# Fitting a minibinder to a bacterial STAS domain-containing protein

A phenylalanine projects from one helix of the target, a bacterial STAS domain-containing protein, and side chains from three helices of a 94-residue minibinder gather around its ring. Nearby lie a second nonpolar patch, a proline-bearing loop and a rim of charged residues. Nothing here has been measured: every structure and every effect on binding is a computed prediction.

Target sequence: MSLRMSPPRVFPETTGAAKPPMGAAGSADTYRQTGFVLGNEVDAILRGLEVEGAAAEASAGAKFRTPRMVAAMGLWSRAWLARQSALHAVQWGAYSSALPLLRSAVDYQCAEIALLGDDQPEWQAYLDDGGIALAPEQHATEFKLHAFRSGSVMAAHPVLGEAYRVLTDLSMPHFGTTLLVTASESDPSRVAMTFGDRDFQLGMAELCVGFAASVGSAQLETLLDNADVFALDGTDVLEAAVSGLKTLVSRPDRCRVELIEVDGISRYLVHNFRRAPGGAPKRVLL

Starting binder sequence: DREARERVWLIYREARRAIRRLEEDDDDETREQVFEYLYEVFQLLGKIDPNDEGVQDFADEVIDYFREYFDDFEEFEEFFEDNDGDFDLDDFDF

Predicted complex (target, then binder):
Amino acid sequence: MSLRMSPPRVFPETTGAAKPPMGAAGSADTYRQTGFVLGNEVDAILRGLEVEGAAAEASAGAKFRTPRMVAAMGLWSRAWLARQSALHAVQWGAYSSALPLLRSAVDYQCAEIALLGDDQPEWQAYLDDGGIALAPEQHATEFKLHAFRSGSVMAAHPVLGEAYRVLTDLSMPHFGTTLLVTASESDPSRVAMTFGDRDFQLGMAELCVGFAASVGSAQLETLLDNADVFALDGTDVLEAAVSGLKTLVSRPDRCRVELIEVDGISRYLVHNFRRAPGGAPKRVLL
Amino acid sequence: DREARERVWLIYREARRAIRRLEEDDDDETREQVFEYLYEVFQLLGKIDPNDEGVQDFADEVIDYFREYFDDFEEFEEFFEDNDGDFDLDDFDF
């Protein structure tokens, strides 16, 4: 009564965003400014994605023969593509698009980690019913939408738990985040909304890049912690990619979010969000 | 290197903001400020690595933005010549 699991097919190619057409002035400028200021960060994130793709290709020879392990690899694939798409959105100045993609990557990675650590009998029971429904001579049956359980992983994970909280609030249609991404040219006396704003914003770009790096580093560490499961031969390349990404997030002068408590309420202190030539960087409290 | 690139970008952003102010209210002081910002941008770019593809792409953006706003480059070249330095505009594709 068990489905057979084919060896995974792997398409491991990773690329940065395509260069925008010359007529796409907003994104074309942002693409060049991102490459100029954040080129090393983009390269480190791409390198991490390349290392994951190579690891997925190497693990195709592993015995991912159980429904649980196929689901874990499927969740890894979804997170991997979401993080790559988020990077492309950053390179084109679409910060509002990058943030929910990174949040989704956290969801998928937490579920992957949960499956790597423990069986989920609900998933197994669903496959047993669904396998009957997938038989060629049977009527299509109700396809129930059940989420993998990941809440305990998300609550306990030192990187992914905090990332999820922050990315959720940055992705929601909150007044403050909407102003930050659509009214970047505002000053204390004037709100200046720009519809379709794709201008390079160093603060927003660094927030997105920082989350892409930390969430990507967490996936590489998941591979390192489960190297036997993924049949990885040597880990030097993964460790180097982790080190490169952790160096990005450890830089003290980058735009980053600190969770603080103000009068019993959790708030987000965004360090180094606004910078000026010759001026001290400024913080934003959300 | 990252710090230098960030500084150049910050000055360029101020130049773009000053150009937008000129579109609303043209005045000589703001126009001169734009030229000083752009002179500093190109001077600092020359110290990074003018043969780096990312630096050249960025310099092309700065040039394209300026040509879109100024009919010819003569005002900038005249201002640039008045400020002696060891920066060579020929290092960039003007």

Each candidate is made from, and compared with, the template, meaning the best design so far. All substitutions are in the binder.

## Candidate 1: R5H/R20Y/F58Y

On binder helix 1, R5 lies against target F36 and hydrogen-bonds to its backbone, while R20 forms a salt bridge with target E185. F58, on helix 3, contacts target Q33 and F36.

All told, the R5H/R20Y/F58Y variant is predicted to bind the target much more weakly. It cannot be placed reliably, so its contacts are unknown. A shorter side chain and an added hydroxyl may disturb the enclosure of F36, although the effects of the three substitutions cannot be separated.

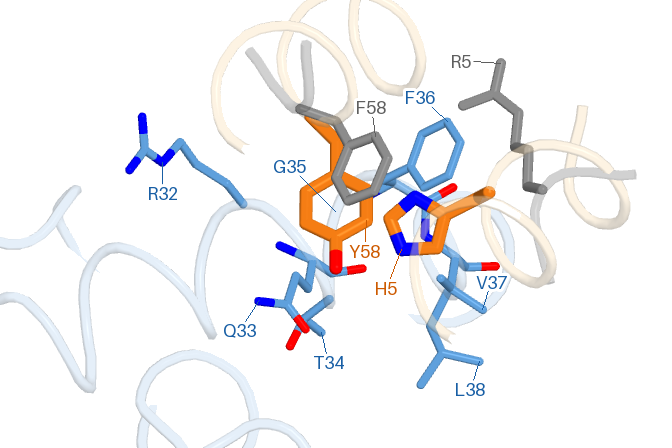
R5H and F58Y are overlaid on the template's pose near target Q33, F36 and V37, with old side chains gray, new ones orange and target residues blue. Here and below, any dashes link polar atoms that lie close in one sampled model; the text counts only contacts that most of the models share.

## Candidate 2: W9L/Y12H/D60Y

Binder W9, on helix 1, covers target V37, F200 and L202 and hydrogen-bonds to Q33. Binder Y12 and D60 only graze target Q33 and R32, respectively.

The variant's predicted affinity for the target decreases sharply. L9 still meets Q33, V37 and F200 but loses L202 and the hydrogen bond, and other contacts with target R275 and F36 disappear. Leucine is plausibly too small for this patch, though the accompanying substitutions may contribute.

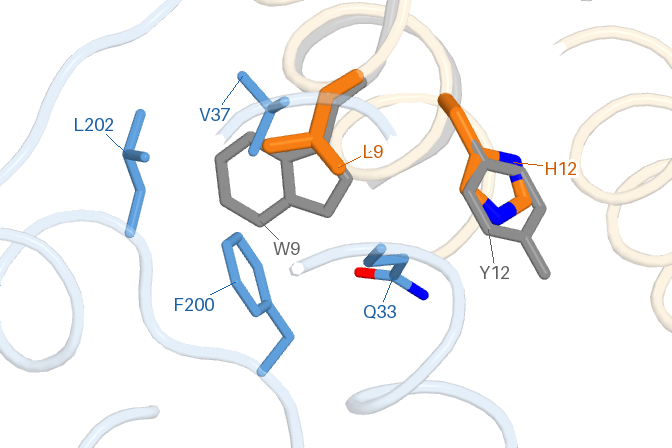
W9L and Y12H appear with target Q33, V37, F200 and L202.

## Candidate 3: E14M

Binder E14, on helix 1, rests against P277 in a target loop.

Following E14M, the modelled complex shows severely impaired binding. No dependable arrangement emerges. Methionine might seem a good partner for proline, and the original contact does not explain the loss.

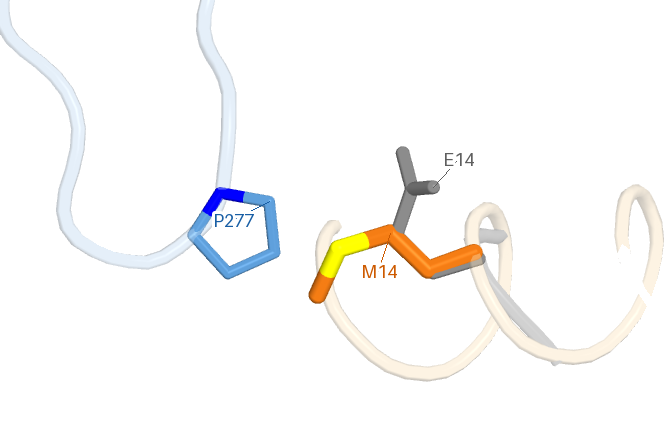
E14M is overlaid on the template's pose beside target P277.

## Candidate 4: R5Y/D57P/E61Q

Binder R5 borders target F36. On helix 3, D57 pairs with target K19 and touches R32, while E61 lies against target D29, R32 and Q33, hydrogen-bonding to the last.

The binder with R5Y/D57P/E61Q is expected to bind far less avidly than the template. Its position on the target is uncertain. Proline is a reasonable suspect among the three, since it removes a charge and interrupts helical hydrogen bonding.

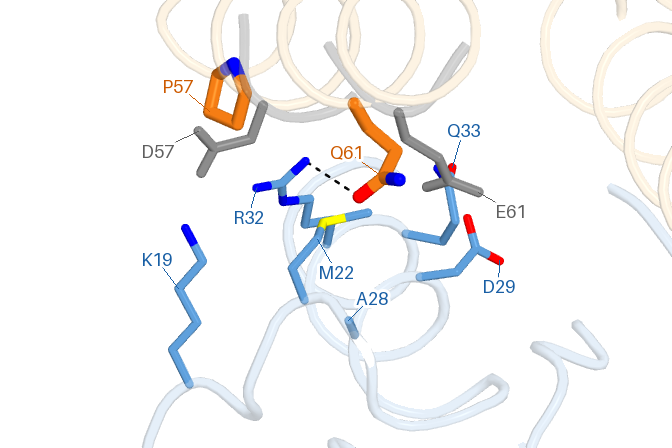
E61Q and D57P appear with target K19, D29, R32 and Q33.

## Candidate 5: R2V/L10T/E61I

Binder R2, at the start of helix 1, forms salt bridges with target E41 and E206 and a hydrogen bond to the V37 backbone. Binder L10 lies along target R275, A276 and P277, and E61 hydrogen-bonds to target Q33.

All told, this variant is computed to bind much more weakly. It has no trustworthy placement. Valine lacks arginine's reach and charge, and threonine offers less nonpolar surface than leucine, so several losses may combine.

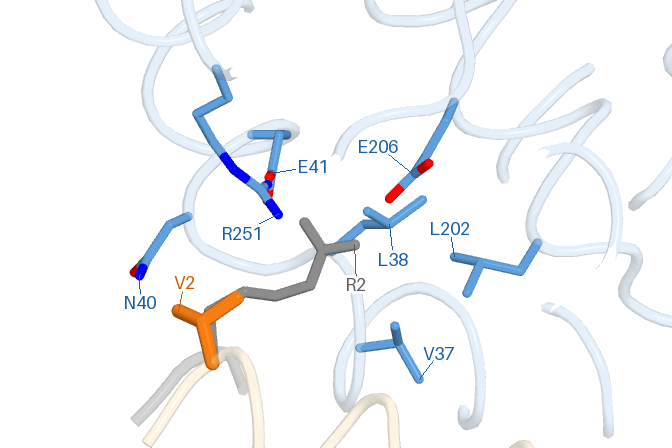
R2V appears with target V37, E41, E206 and R251.

## Candidate 6: R5Q/R16A/E61R

Binder R5 contacts target F36, and R16, farther along helix 1, pairs with target D29. Binder E61 sits beside both D29 and R32 of the target.

The variant's computed affinity falls steeply. Its contacts cannot be assigned with confidence. Alanine cannot keep the salt bridge, and arginine at position 61 may merely exchange repulsion from D29 for repulsion from R32.

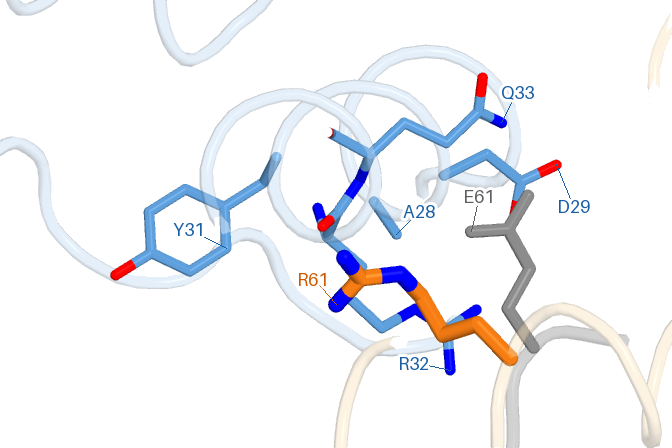
E61R is overlaid on the template's pose near target D29, R32 and Q33.

## Candidate 7: I11M/R13P/E14D

Binder I11 and E14 both touch target P277, while R13 hydrogen-bonds to the backbone of target R275.

Following I11M/R13P/E14D, predicted binding is greatly impaired. No convincing complex results. All three substitutions alter contacts with one target loop, and proline may also distort helix 1.

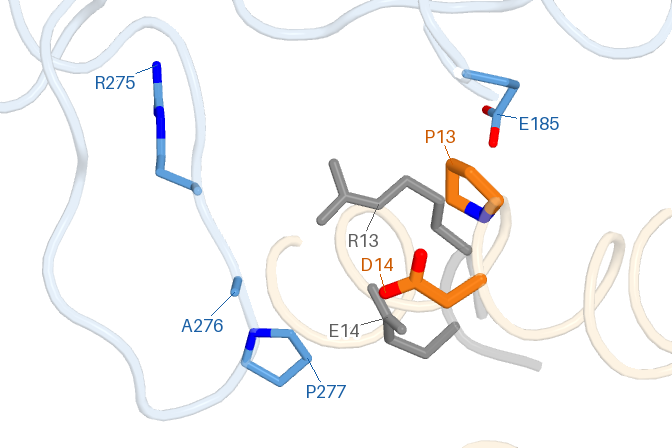
R13P and E14D are overlaid on the template's pose near target E185, R275, A276 and P277.

## Candidate 8: R5L/E14M/E61H

Binder R5 meets target F36, E14 meets target P277, and E61 meets target D29, R32 and Q33.

The binder with R5L/E14M/E61H is expected to bind much less avidly than the template. Its binding geometry is unresolved. E14M is damaging alone in candidate 3 and may suffice here, so little can be inferred about the other two.

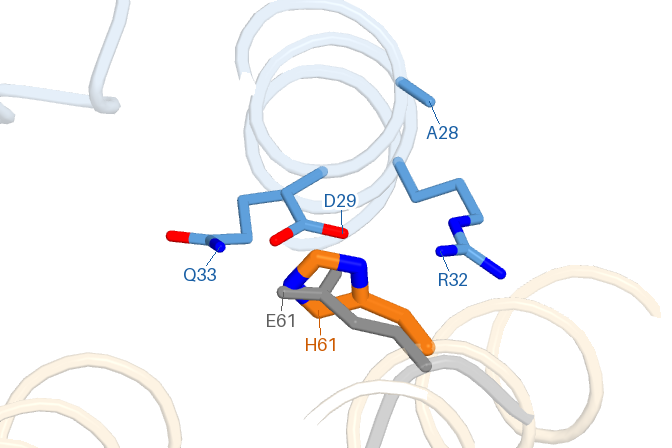
E61H is overlaid on the template's pose near target D29, R32 and Q33.

## Candidate 9: R16V

Binder R16 reaches from helix 1 to form a salt bridge with target D29.

All told, the R16V variant is predicted to bind far more weakly. It cannot be positioned with confidence. Loss of the charge pair is a likely cause, perhaps compounded by valine's low helix propensity. Removing R16 may therefore matter in candidate 6 too.

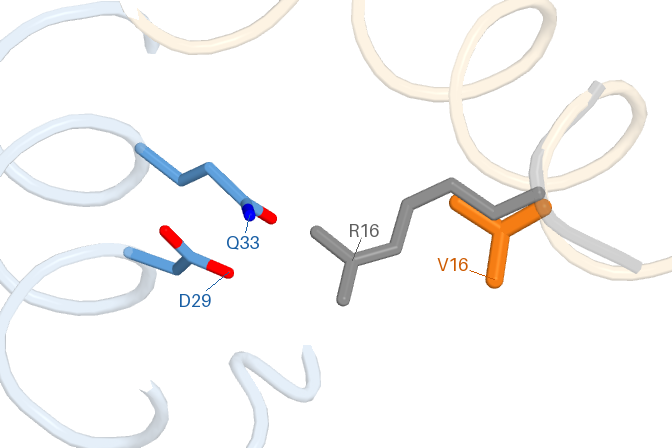
R16V is overlaid on the template's pose near target D29 and Q33.

## Candidate 10: R20K

Binder R20, late in helix 1, pairs with target E185.

The R20K variant's predicted affinity is roughly maintained, and the starting design remains the template. K20 keeps the positive charge but only brushes E185, suggesting that a close salt bridge is dispensable here.

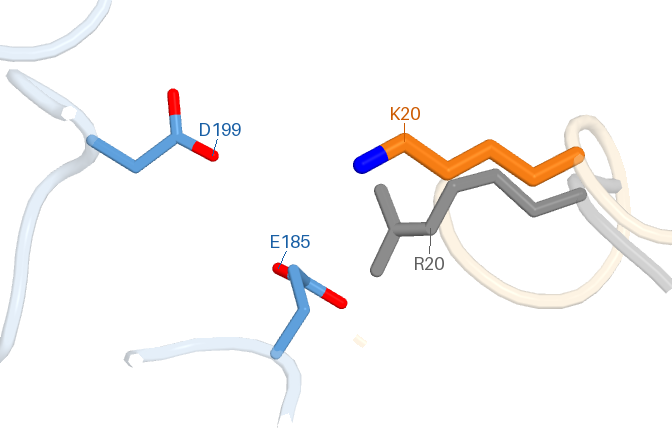
R20K appears with target E185 and D199.

## Candidate 11: G54N

Binder G54, on helix 3, has no side chain and makes only glancing contact with target F36.

Following G54N, the modelled complex shows improved binding, and this variant becomes the template. N54 settles against target G35 and hydrogen-bonds to its backbone. Glycine leaves the target backbone accessible, which probably suits asparagine's short amide. The gain apparently outweighs two costs: binder R5 loses its hydrogen bond to F36, and binder E6 approaches the like-charged target D253.

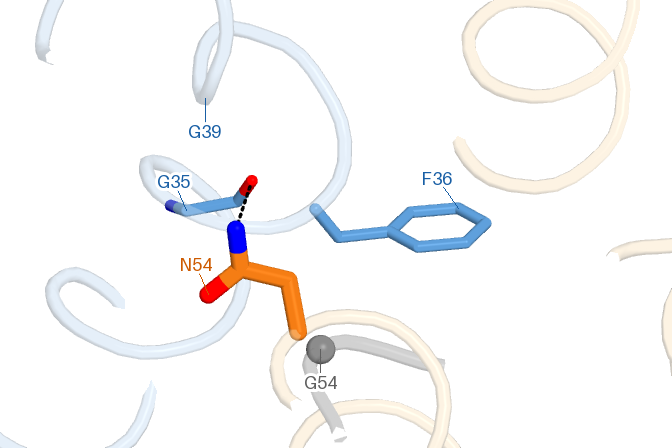
G54N appears with target G35, F36 and G39.

## Candidate 12: E6R/Y12N/D57L

Binder E6, on helix 1, touches target L202 and pairs with R275, close to the acidic E206 and D253. Binder Y12 skims target Q33, and D57 pairs with target K19.

The binder with E6R/Y12N/D57L is expected to bind far less avidly than the template. No reliable placement is found. Although arginine might suit the nearby acids, removing the partners of R275 and K19 may cost more.

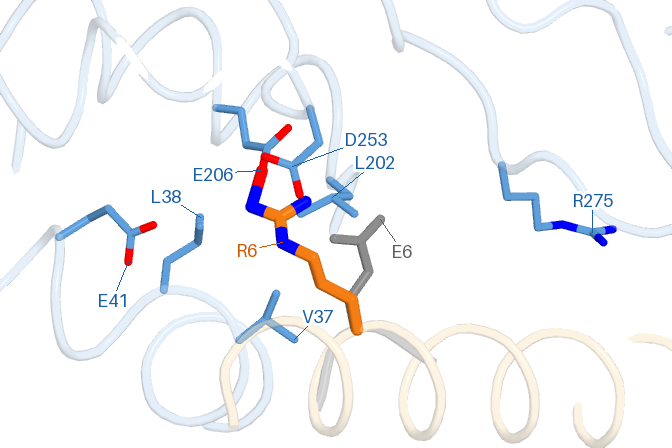
E6R appears with target L202, E206, D253 and R275.

## Candidate 13: R13L

Binder R13, midway along helix 1, hydrogen-bonds to the backbone of target R275.

All told, the R13L variant is computed to bind much more weakly. L13 finds no lasting partner, and binder I11 loses contact with target P277. The long, polar arginine probably helps hold helix 1 against this loop.

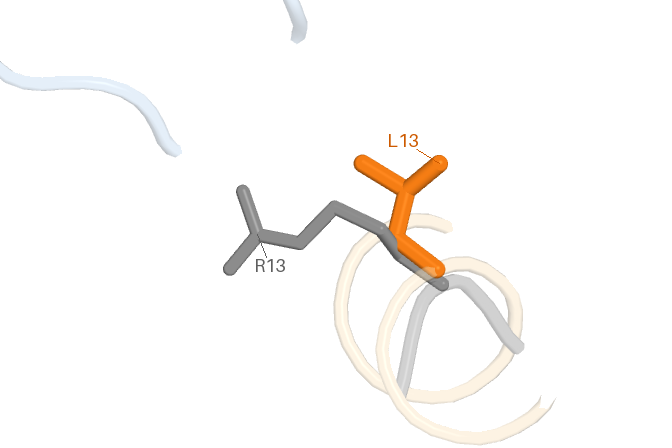
R13L is shown with the old binder overlaid on the new pose and no target residue near enough to draw.

## Candidate 14: W9Y/E61V/F87V

Binder W9 covers target V37, F200 and L202. Both W9 and E61 hydrogen-bond to target Q33, and E61 lies near the like-charged target D29. F87, in a binder loop, has no persistent target contact.

The variant's predicted affinity increases, and it becomes the template. Y9 keeps the nonpolar contacts and hydrogen-bonds to the F200 backbone, while V61 rests against D29 and R32. Neither bonds to Q33. Binder R16 switches from target D29 to D199, E53 pairs with target K19, and D64 trades its salt bridge with target R32 for contact with M22. The new hydrogen bond and relief of repulsion near D29 may both help, but no substitution can be credited individually.

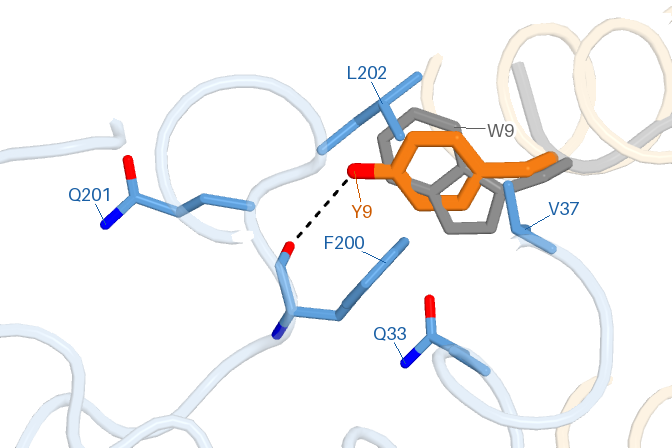
W9Y appears with target Q33, V37, F200 and L202.

## The combined design: W9Y/G54N/E61V/F87V

The best design overall carries the substitutions of candidates 11 and 14. It is predicted to bind far better than the starting design, with a confidently modelled interface.

Final binder sequence: DREARERVYLIYREARRAIRRLEEDDDDETREQVFEYLYEVFQLLGKIDPNDENVQDFADVVIDYFREYFDDFEEFEEFFEDNDGDVDLDDFDF

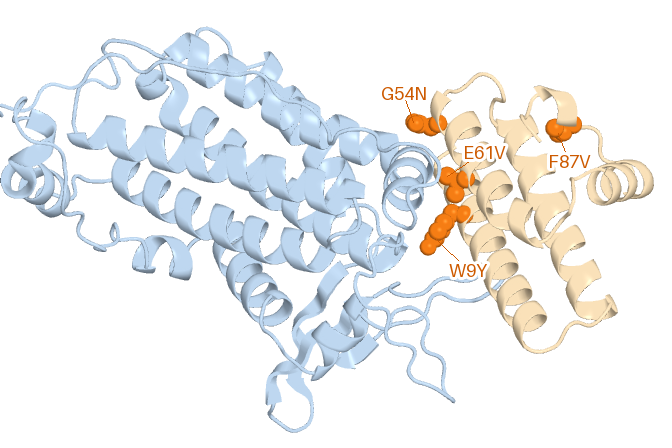
The whole final complex shows the target in pale blue, the binder in pale orange and the side chains that differ from the start as orange spheres.

## What this target wants from a binder

The predictions favor enclosing target F36 with largely nonpolar surface, here from binder R5, V8, L45, I48, V55 and F58. Beside this cluster, asparagine at binder position 54 engages the target G35 backbone, the only gain traced to a single substitution. Less certainly, they favor an aromatic ring at position 9, spanning target V37, F200 and L202, and a small neutral side chain at position 61.

Around the rim, the favored design matches charges: binder R2 with target E41 and E206, R13 with target E185 and D199, R16 with target D199, and E53 and D57 with target K19. Binder L10, I11 and E14 cradle target P277, and position 20 tolerates lysine.

The predictions disfavor the nonpolar replacements tried at binder positions 13, 14 and 16. Prolines within the interface helices also look risky, although they appear only alongside other substitutions.